# Designing an antibody Fv against Bertelyvirus ribosomal protein L24

An arginine sits in a short loop of this target, right after a proline, offering a binder both a positive charge and a long side chain to pack against. The target is 50S ribosomal protein L24 from Bertelyvirus, possibly a single domain of it. All structures and outcomes here are model predictions, with no experimental test behind them.

Target sequence: MSPTEVKKKIKVGSRVRIRKGTPVFAEGHGDKPVRTVARPSWVNVNTLTPRGKVGWIGSGNKQYLVAIGAIEDMEDFS

Starting Fv: VH: DVQLQESGPSLVKPSQTLSLTCSVTGDSITNGFWSWIRKFPGNRLEYMGYVYYQGQTNYNPSLKSRISITRDTSKNQYYLDLNSVTTEDTATYYCANAEGDYWGQGTLVTVSA VL: DIVLTQSPATLSVTPGNSVSLSCRASQSVGTDLHWYQQKSHESPRLLIKFASTLESGIPSRFSGSGSGTDFTLSINSVETEDFGMYFCQQDLFLPFTFGGGTKLEIK

Here is the predicted structure of the unmutated complex.
């Protein structure tokens, strides 16, 4: 999916798939990735930012971020 | 061509709710991200939060229990409600698009008994 | 919270001279760092977005540089209309934060 298509459909609660090789950023670690996605992974969206980041709450109850362009697929649900 | 204008009371008593309106012309508030920012005495700025798309919000955690940002798309307006104010909430309040291209003129709100 | 530390707090300059203003982040923000000007009795005005991209309508004497934790706003040949407050702002991680500001004043 393109970033434009993702922006049009994505909302809080969307379940999205992050493409392999995507750097993942976490609060407390700045723009240095805490990991790179080893295989396509599903997350439940918690936030969108004005600068094109998609976030979820993960390990340690912390915010994790990827670029919106890293989303390759979304589940069709509300 | 986008213009934002804050409106609301300039004086609020402690423990009351501070309520402000941002009126937007030149663009639909259903497109993009719309924020509230305040400036305290002494030139400290605080990003309070924003509303986007279908009314989803993100709030500064320091305000999370007290802040509500809402909108009325038919009036092309969005709102700030801040509950249980204290004198520490005295500030100039700005509405702005979240990217910071367009700002209202700001409105000073004083919290005083 | 990401703390943005601006220095100096006050910078006195004679018009025509060039200056540099510093913004340092407590952790890397990549290039998600923006610069605002605020003159007395005015709203903030976006000058530089994404560390180095000049906003439309801003004079070319303004420029920005840096990435990660260290950022600089440069004003080549300061004009009298440039005096006021300058703030950096990050919007990589919530909560978004501003620096404490640098006051640019006439020497």
């Amino acid at each position: 999916m393109s970033p434009t298509e993702v922006k049009k459909k994505i909302k809080v609660g969307s379940r999205v798939r992050i493409r392999k090789g995507t750097p993942v950023f976490a609060e407390g670690h700045g723009d240095k990735p805490v990991r790179t996605v080893a295989r396509p992974s599903w997350v439940n969206v918690n936030t969108l930012t004005p600068r094109g980041k998609v976030g979820w709450i993960g390990s340690g109850n912390k915010q994790y971020l990827v670029a919106i362009g890293a989303i390759e697929d979304m589940e069709d649900f509300s | 061509d986008v213009q934002l204008q804050e409106s609301g009371p300039s004086l609020v008593k402690p423990s009351q709710t501070l309520s402000l309106t941002c009126s937007v012309t030149g663009d639909s508030i259903t497109n993009g991200f719309w924020s509230w920012i305040r400036k305290f005495p002494g030139n400290r700025l605080e990003y309070m939060g924003y509303v986007y798309y279908q009314g989803q919000t993100n709030y500064n955690p320091s305000l999370k229990s007290r802040i509500s940002i809402t909108r009325d798309t038919s009036k092309n307006q969005y709102y700030l409600d801040l509950n249980s104010v204290t004198t520490e909430d005295t500030a100039t309040y700005y509405c702005a698009n979240a990217e910071g291209d367009y700002w209202g003129q700001g409105t000073l709100v004083t919290v005083s008994a | 919270d990401i703390v943005l530390t601006q220095s100096p707090a006050t910078l006195s300059v004679t018009p025509g001279n060039s200056v540099s203003l510093s913004c340092r982040a407590s952790q890397s923000v990549g290039t998600d760092l923006h610069w605002y000007q605020q003159k007395s009795h005015e709203s903030p005005r976006l000058l530089i977005k994404f560390a180095s991209t000049l906003e439309s309508g801003i004079p070319s004497r303004f420029s920005g540089s840096g990435s990660g934790t260290d950022f600089t706003l440069s004003i080549n040949s300061v004009e009298t209309e440039d005096f006021g407050m300058y703030f950096c702002q990050q919007d990589l991680f919530l909560p978004f934060t501003f620096g404490g500001g640098t006051k640019l004043e006439i020497k």

Numbering is sequential along each chain rather than by an antibody scheme. Binder residues are marked heavy-chain or light-chain, and unmarked ones belong to the target. Each candidate is built on and compared with the reference, the best design so far.

## Around Pro50 and Arg51

The first candidate combines heavy-chain F33K with light-chain L92F. The original CDR-H1 phenylalanine lies against Leu48, Thr49 and Pro50, and the CDR-L3 leucine against Asp31. It ranks lower, and the model cannot place it confidently. Putting a charge against that largely nonpolar stretch may be costly, but the changes are not separated.

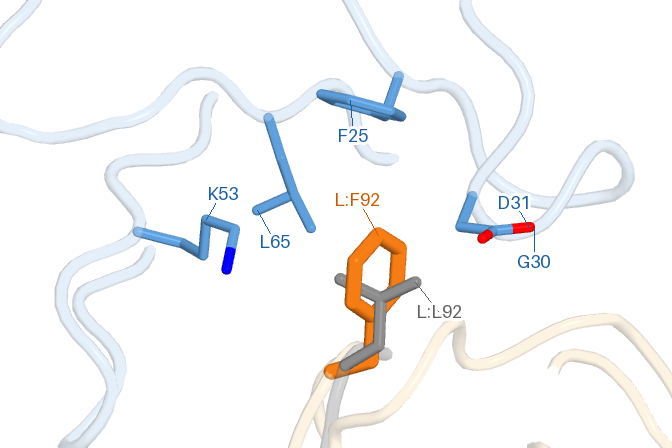
Light-chain L92F near target Phe25, Asp31 and Lys53, with the old side chain gray, the new one orange and target residues blue. Here and below, any dashes link polar atoms that lie close in one sampled model; the text follows the consensus of the predictions, so the two can differ.

Light-chain L92F appears again with heavy-chain E99T, replacing a CDR-H3 glutamate that rests against Arg51 and hydrogen-bonds to it through the backbone. The modelled interface improves, and both changes enter the reference. The threonine touches Pro50 and Arg51, while the phenylalanine adds Phe25 to its Asp31 contact. Extra nonpolar packing could explain the gain, at either position or both.

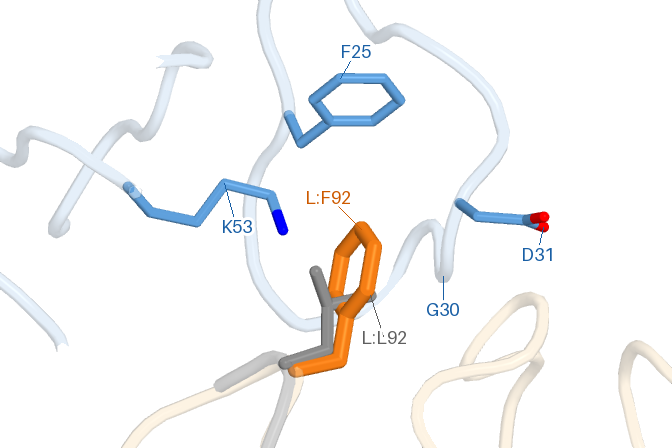
Light-chain L92F beside target Phe25, Gly30, Asp31 and Lys53.

Light-chain H34Q and F96Y alter a histidine hydrogen-bonded to Arg51 and a phenylalanine resting on Pro50. Predicted binding is weaker. Both replacements keep those interactions, and although a backbone bond from light-chain Asp1 to Glu27 disappears, the contacts offer no clear explanation.

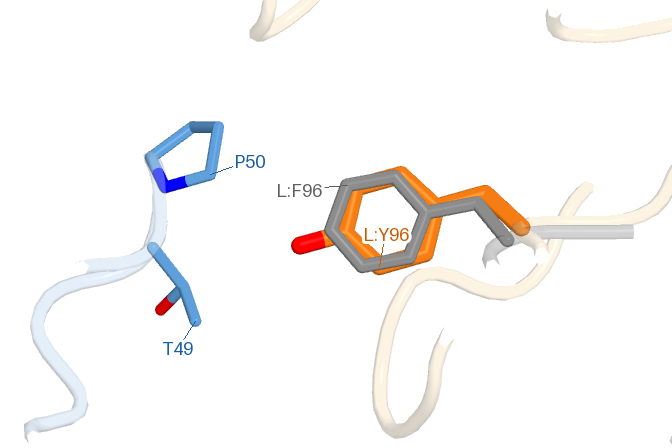
Light-chain F96Y next to target Thr49 and Pro50.

Next, heavy-chain Y53E replaces a tyrosine lying on Leu48, and light-chain D91N an aspartate salt-bridged to Arg51. This candidate ranks far lower. The glutamate only grazes Ile10 and Lys11, and heavy-chain Tyr52 loses its bond to the Leu48 backbone. The asparagine still touches Arg51 but cannot balance its charge, which probably contributes.

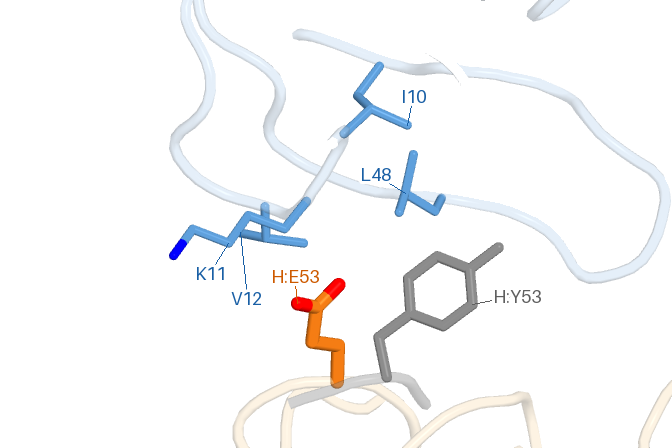
Heavy-chain Y53E with target Ile10, Lys11, Val12 and Leu48.

Heavy-chain T99D, on its own, replaces the threonine touching Pro50 and Arg51. The change is expected to hurt. The aspartate forms a salt bridge with Arg51, but the threonine's packing goes, as do some contacts elsewhere. With light-chain Asp91 already pairing with the arginine, another acid may not repay the cost of shedding its water.

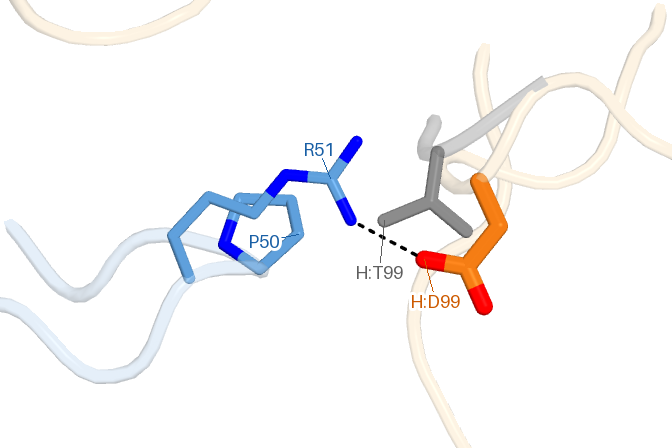
Heavy-chain T99D beside target Pro50 and Arg51.

## The Phe25 to Asp31 segment

Light-chain S28R and L94I replace a CDR-L1 serine that bonds to Asp31 through both backbone and side chain, and a leucine that merely brushes Glu27, Thr47, Thr49 and Gln63. The ranking is about the same, so the reference stays. The arginine keeps the backbone bond, salt-bridges to Asp31 and touches Lys32, while the isoleucine remains peripheral. The new ion pair may be worth little more than the serine bond it replaces.

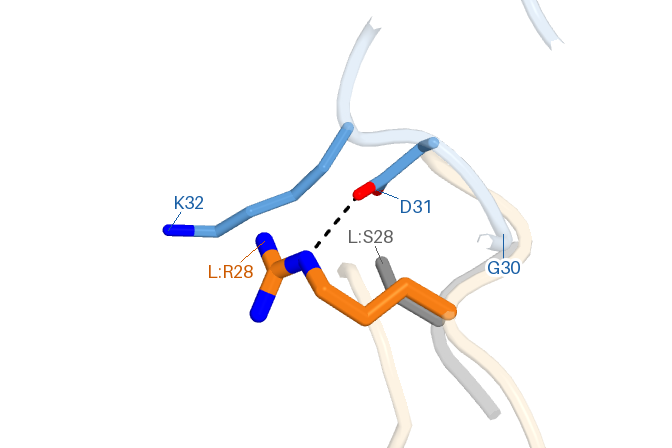
Light-chain S28R near target Gly30, Asp31 and Lys32.

Light-chain F93W enlarges a CDR-L3 ring that contacts Phe25, Ala26, Glu27, Gly30 and Leu65. Predicted binding is stronger, and the tryptophan is carried forward. It retains those neighbours, reaches Gln63 and hydrogen-bonds to the Gly30 backbone. An indole seems well suited here, since it offers a broad face for packing and an NH donor that phenylalanine lacks.

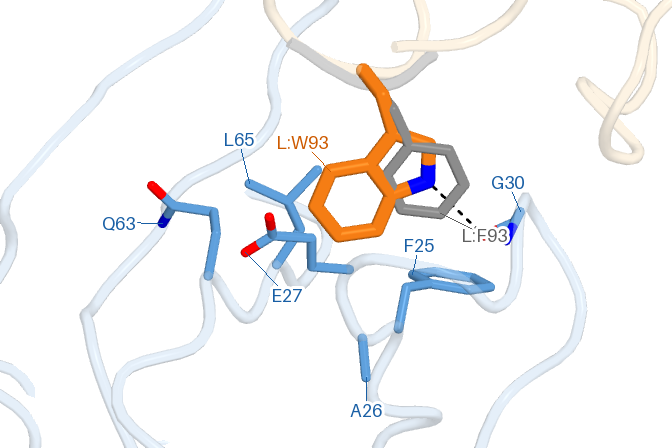
Light-chain F93W among target Phe25, Ala26, Glu27, Gly30, Gln63 and Leu65.

Light-chain S28D and F96R change the serine bonded to Asp31 and the ring on Pro50. The candidate ranks far lower and has no reliable binding geometry. Like-charge repulsion is plausible on both sides, since an acid is introduced beside Asp31 and a base near Arg51.

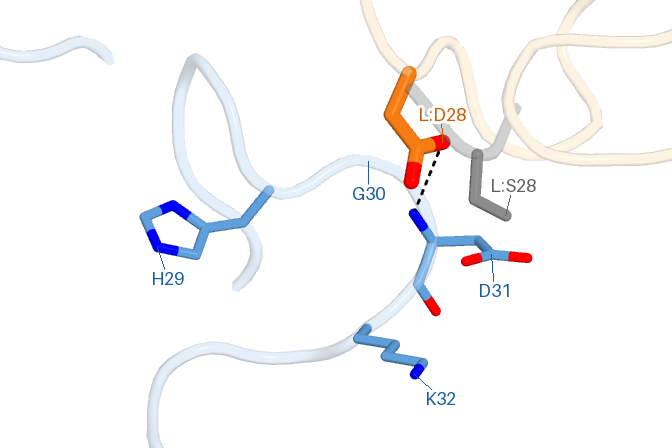
Light-chain S28D with target His29, Gly30, Asp31 and Lys32.

## The Pro50 to Lys53 loop and its surroundings

Light-chain D91H changes only the aspartate paired with Arg51. The modelled interface deteriorates sharply. Histidine packs against Pro50 and Arg51 without a salt bridge, and light-chain Asp32 pairs with the arginine instead. That substitute evidently falls short, suggesting that the exact placement of the negative charge matters.

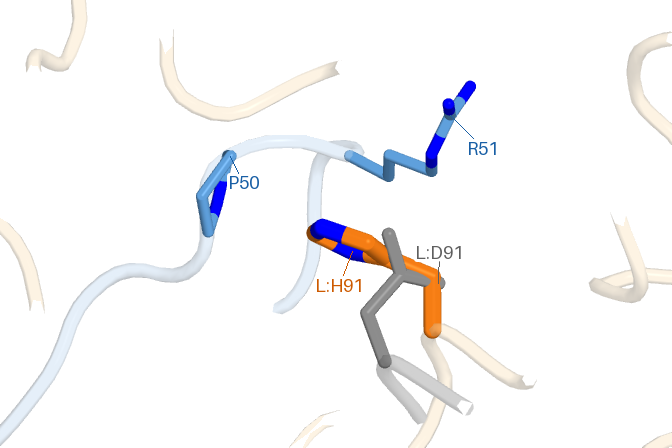
Light-chain D91H against target Pro50 and Arg51.

Heavy-chain F33V and A98W swap out the ring over Leu48, Thr49 and Pro50 and the small alanine touching Pro50. Predicted binding is much weaker, with no confident placement of the Fv. Valine may leave a gap, tryptophan may crowd the proline, or both.

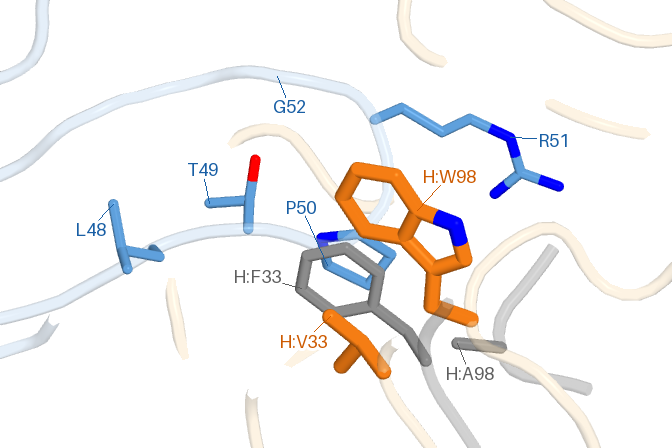
Heavy-chain F33V and A98W around target Leu48, Thr49, Pro50 and Arg51.

## Contacts across the site

Heavy-chain Q56D replaces a glutamine resting on Val12, while light-chain W93R removes the indole spanning Phe25, Gly30, Leu65 and their neighbours. Together they are expected to hurt badly. The aspartate still touches Val12, but the arginine contacts only Glu27 and Gly28, and CDR-L1 loses bonds to the Gly30 and Asp31 backbones. Losing the aromatic surface is the likelier cause, though it is not isolated.

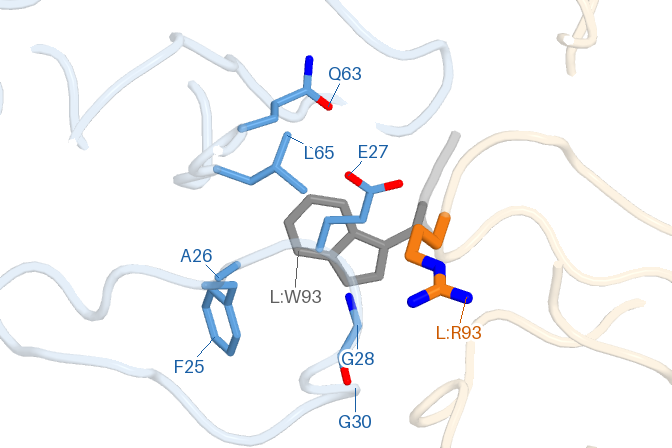
Light-chain W93R with target Phe25, Glu27, Gly28, Gly30 and Leu65.

Light-chain D32E and D91L involve an aspartate that in this reference only skims Arg51 and Lys53, and the aspartate salt-bridged to Arg51. The pair ranks far lower, and the model finds no convincing complex. Leucine cannot complement the arginine's charge, so the result fits the other replacements at light-chain position 91, although the glutamate may contribute.

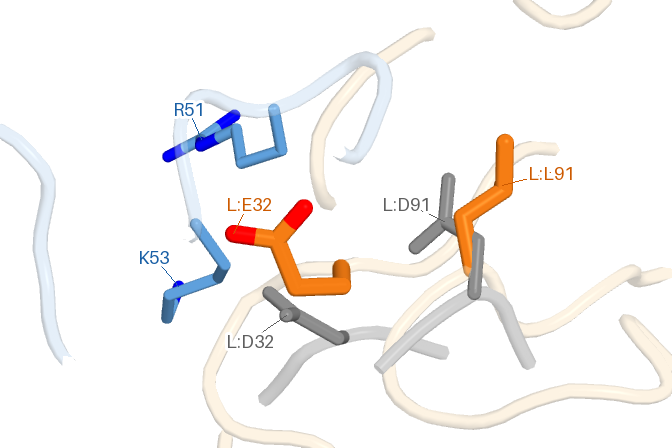
Light-chain D32E and D91L near target Arg51 and Lys53.

Heavy-chain Y53N and Q56S shorten the CDR-H2 side chains that lie on Leu48 and Val12, respectively. The modelled interface improves greatly, and this becomes the reference. The asparagine hydrogen-bonds to the backbone of Lys7, Lys8 and Ile10, at the end of a target helix. The serine touches Lys11 and Val12 and bonds to the Val12 backbone. Nearby, heavy-chain Phe33 gains contact with Lys7, and heavy-chain Gln54 with Lys11.

Helix ends often expose backbone groups with no partner. Short, neutral polar side chains can satisfy them and may let the loop sit closer, which would also fit the glutamate tried earlier making so little contact. How the gain divides between the two changes is unknown.

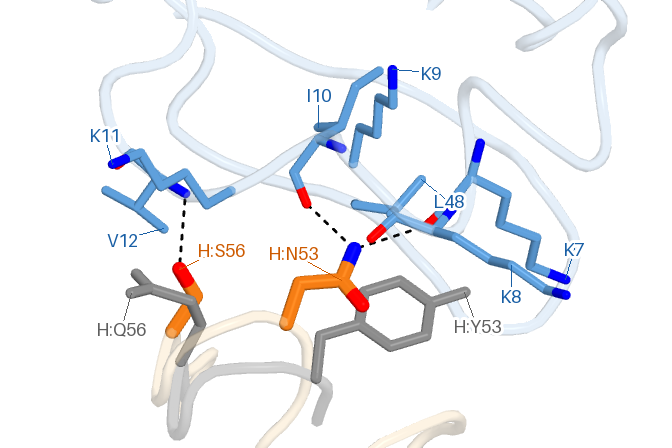
Heavy-chain Y53N and Q56S alongside target Lys7, Lys8, Ile10, Lys11 and Val12.

Heavy-chain F33W enlarges the ring now touching Lys7, Leu48, Thr49 and Pro50, while light-chain F92L reverts the ring now touching Phe25, Asp31, Lys53 and Leu65. Predicted binding is weaker. The tryptophan misses Lys7, the leucine misses Phe25 and Leu65, and light-chain Asp32 loses a salt bridge to Lys53. Poorer packing at either position could be responsible.

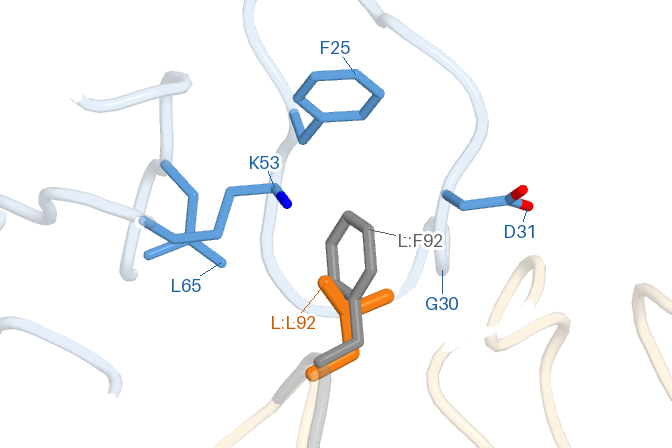
Light-chain F92L with target Phe25, Asp31, Lys53 and Leu65.

Light-chain V29S and F92Y alter a valine that hardly reaches Asp31 and that same CDR-L3 phenylalanine. This candidate ranks lower. The serine makes no consistent contact, and the tyrosine hydrogen-bonds to Asp31 and, through its backbone, to Lys53, but gives up the phenylalanine's packing. That may be a poor trade, or the valine may have been supporting its own loop.

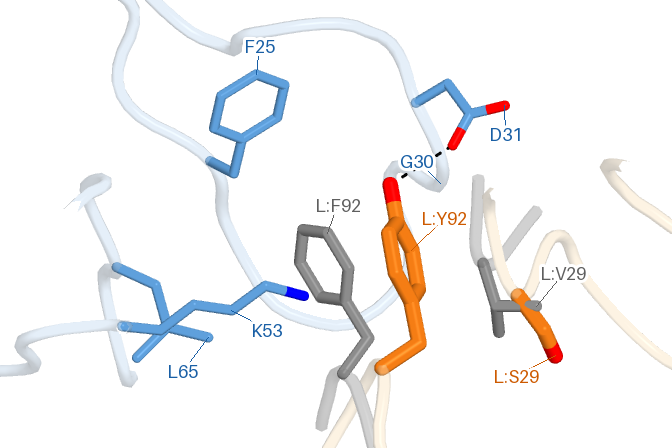
Light-chain F92Y and V29S near target Phe25, Asp31, Lys53 and Leu65.

## The Leu48 strand

Heavy-chain Y50D replaces a tyrosine that bonds to the Leu48 backbone and leans on Pro50. The modelled interface deteriorates. Aspartate scarcely reaches Pro50, and heavy-chain Asn58 loses its bond to the Asn46 backbone. The position appears to need the tyrosine's length, with a ring for the proline and a hydroxyl for the strand.

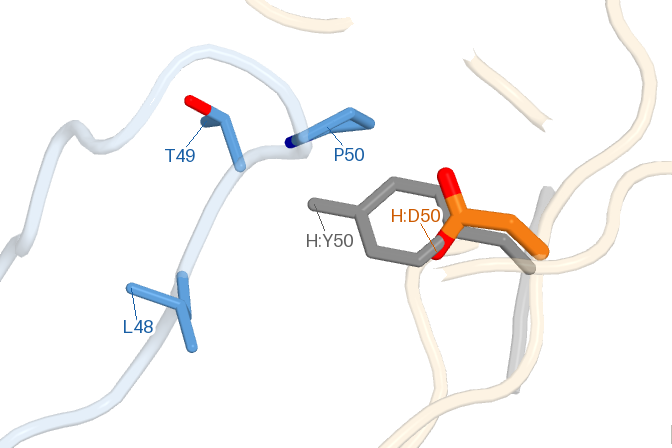
Heavy-chain Y50D facing target Leu48, Thr49 and Pro50.

Heavy-chain Y50N and Y52F change that tyrosine and a neighbouring one, which both packs against Leu48 and bonds to its backbone. The combination is expected to hurt. Asparagine makes only faint contact with Pro50, and phenylalanine keeps the Leu48 packing without the hydrogen bond. Since a neutral short residue also misses the strand, reach seems a better explanation than charge at heavy-chain position 50.

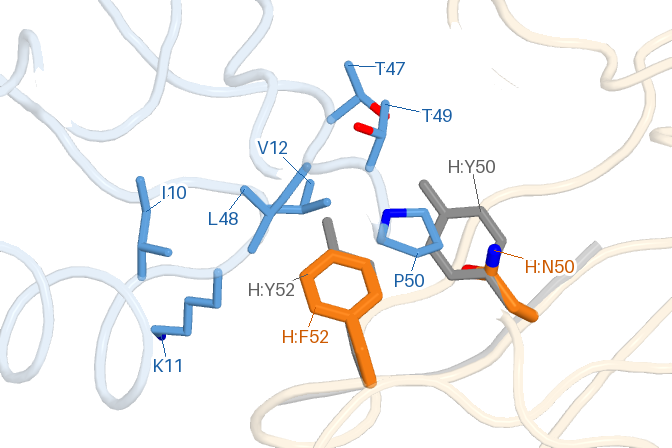
Heavy-chain Y50N and Y52F beside target Thr47, Leu48, Thr49 and Pro50.

## CDR-L1 at Asp31

Light-chain G30R puts a long side chain on a glycine whose backbone bonds to Asp31. Predicted binding is much weaker. The arginine lies against Phe25 and Asp31 without forming a salt bridge, and the backbone bond is gone. Across the interface, heavy-chain Asn58 loses its bonds to the Asn46 and Leu48 backbones, so the added bulk may shift the whole Fv.

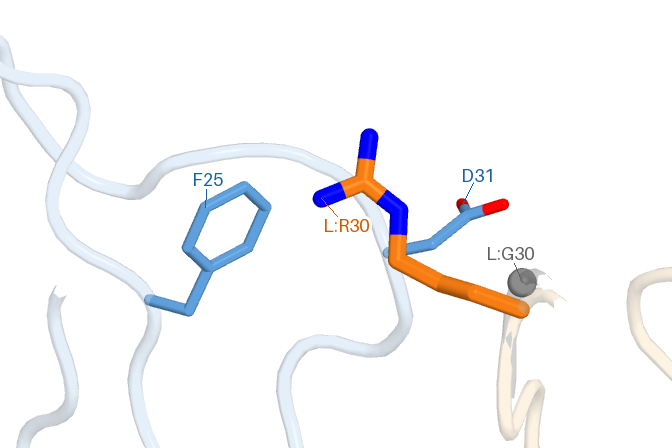
Light-chain G30R against target Phe25 and Asp31.

## What this target wants

The best design carries heavy-chain Y53N, Q56S and E99T with light-chain L92F and F93W. It ranks far higher than the start, and its interface is predicted with confidence.

Final Fv: VH: DVQLQESGPSLVKPSQTLSLTCSVTGDSITNGFWSWIRKFPGNRLEYMGYVYNQGSTNYNPSLKSRISITRDTSKNQYYLDLNSVTTEDTATYYCANATGDYWGQGTLVTVSA VL: DIVLTQSPATLSVTPGNSVSLSCRASQSVGTDLHWYQQKSHESPRLLIKFASTLESGIPSRFSGSGSGTDFTLSINSVETEDFGMYFCQQDFWLPFTFGGGTKLEIK

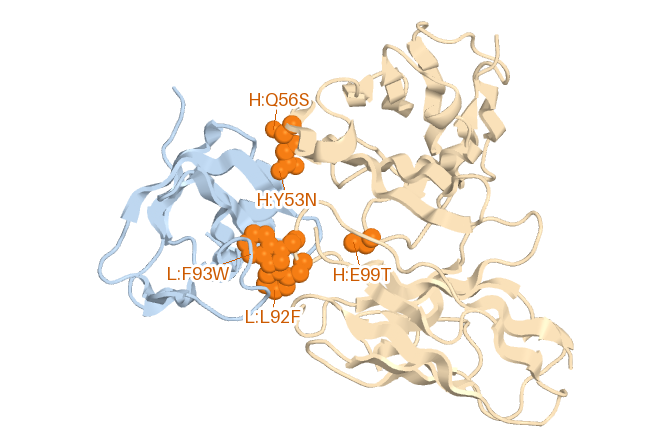
The whole final complex, with the target pale blue, the binder pale orange and side chains that differ from the start as orange spheres.

At Arg51, the predictions favor an aspartate at light-chain position 91, with light-chain His34 and Phe50 and a neutral heavy-chain Thr99 nearby. Along Leu48 to Pro50, they favor heavy-chain Tyr50 and Tyr52 reaching the strand backbone, with heavy-chain Phe33, a small heavy-chain Ala98 and light-chain Phe96 around the proline.

The Phe25 and Leu65 patch is best served in the models by light-chain Trp93, with light-chain Phe92 beside it. From Lys7 to Val12, the preference is for short polar residues that bond to backbone, namely heavy-chain Asn53 and Ser56 together. Several of these preferences rest only on paired changes.

The predictions argue against removing the light-chain Asp91 charge, shortening heavy-chain Tyr50, putting a bulky residue at light-chain Gly30, or trading the interface's aromatic rings for charged side chains. They also discourage adding a charge just because an opposite one is close, since the new salt bridges to Arg51 and Asp31 come with no predicted gain.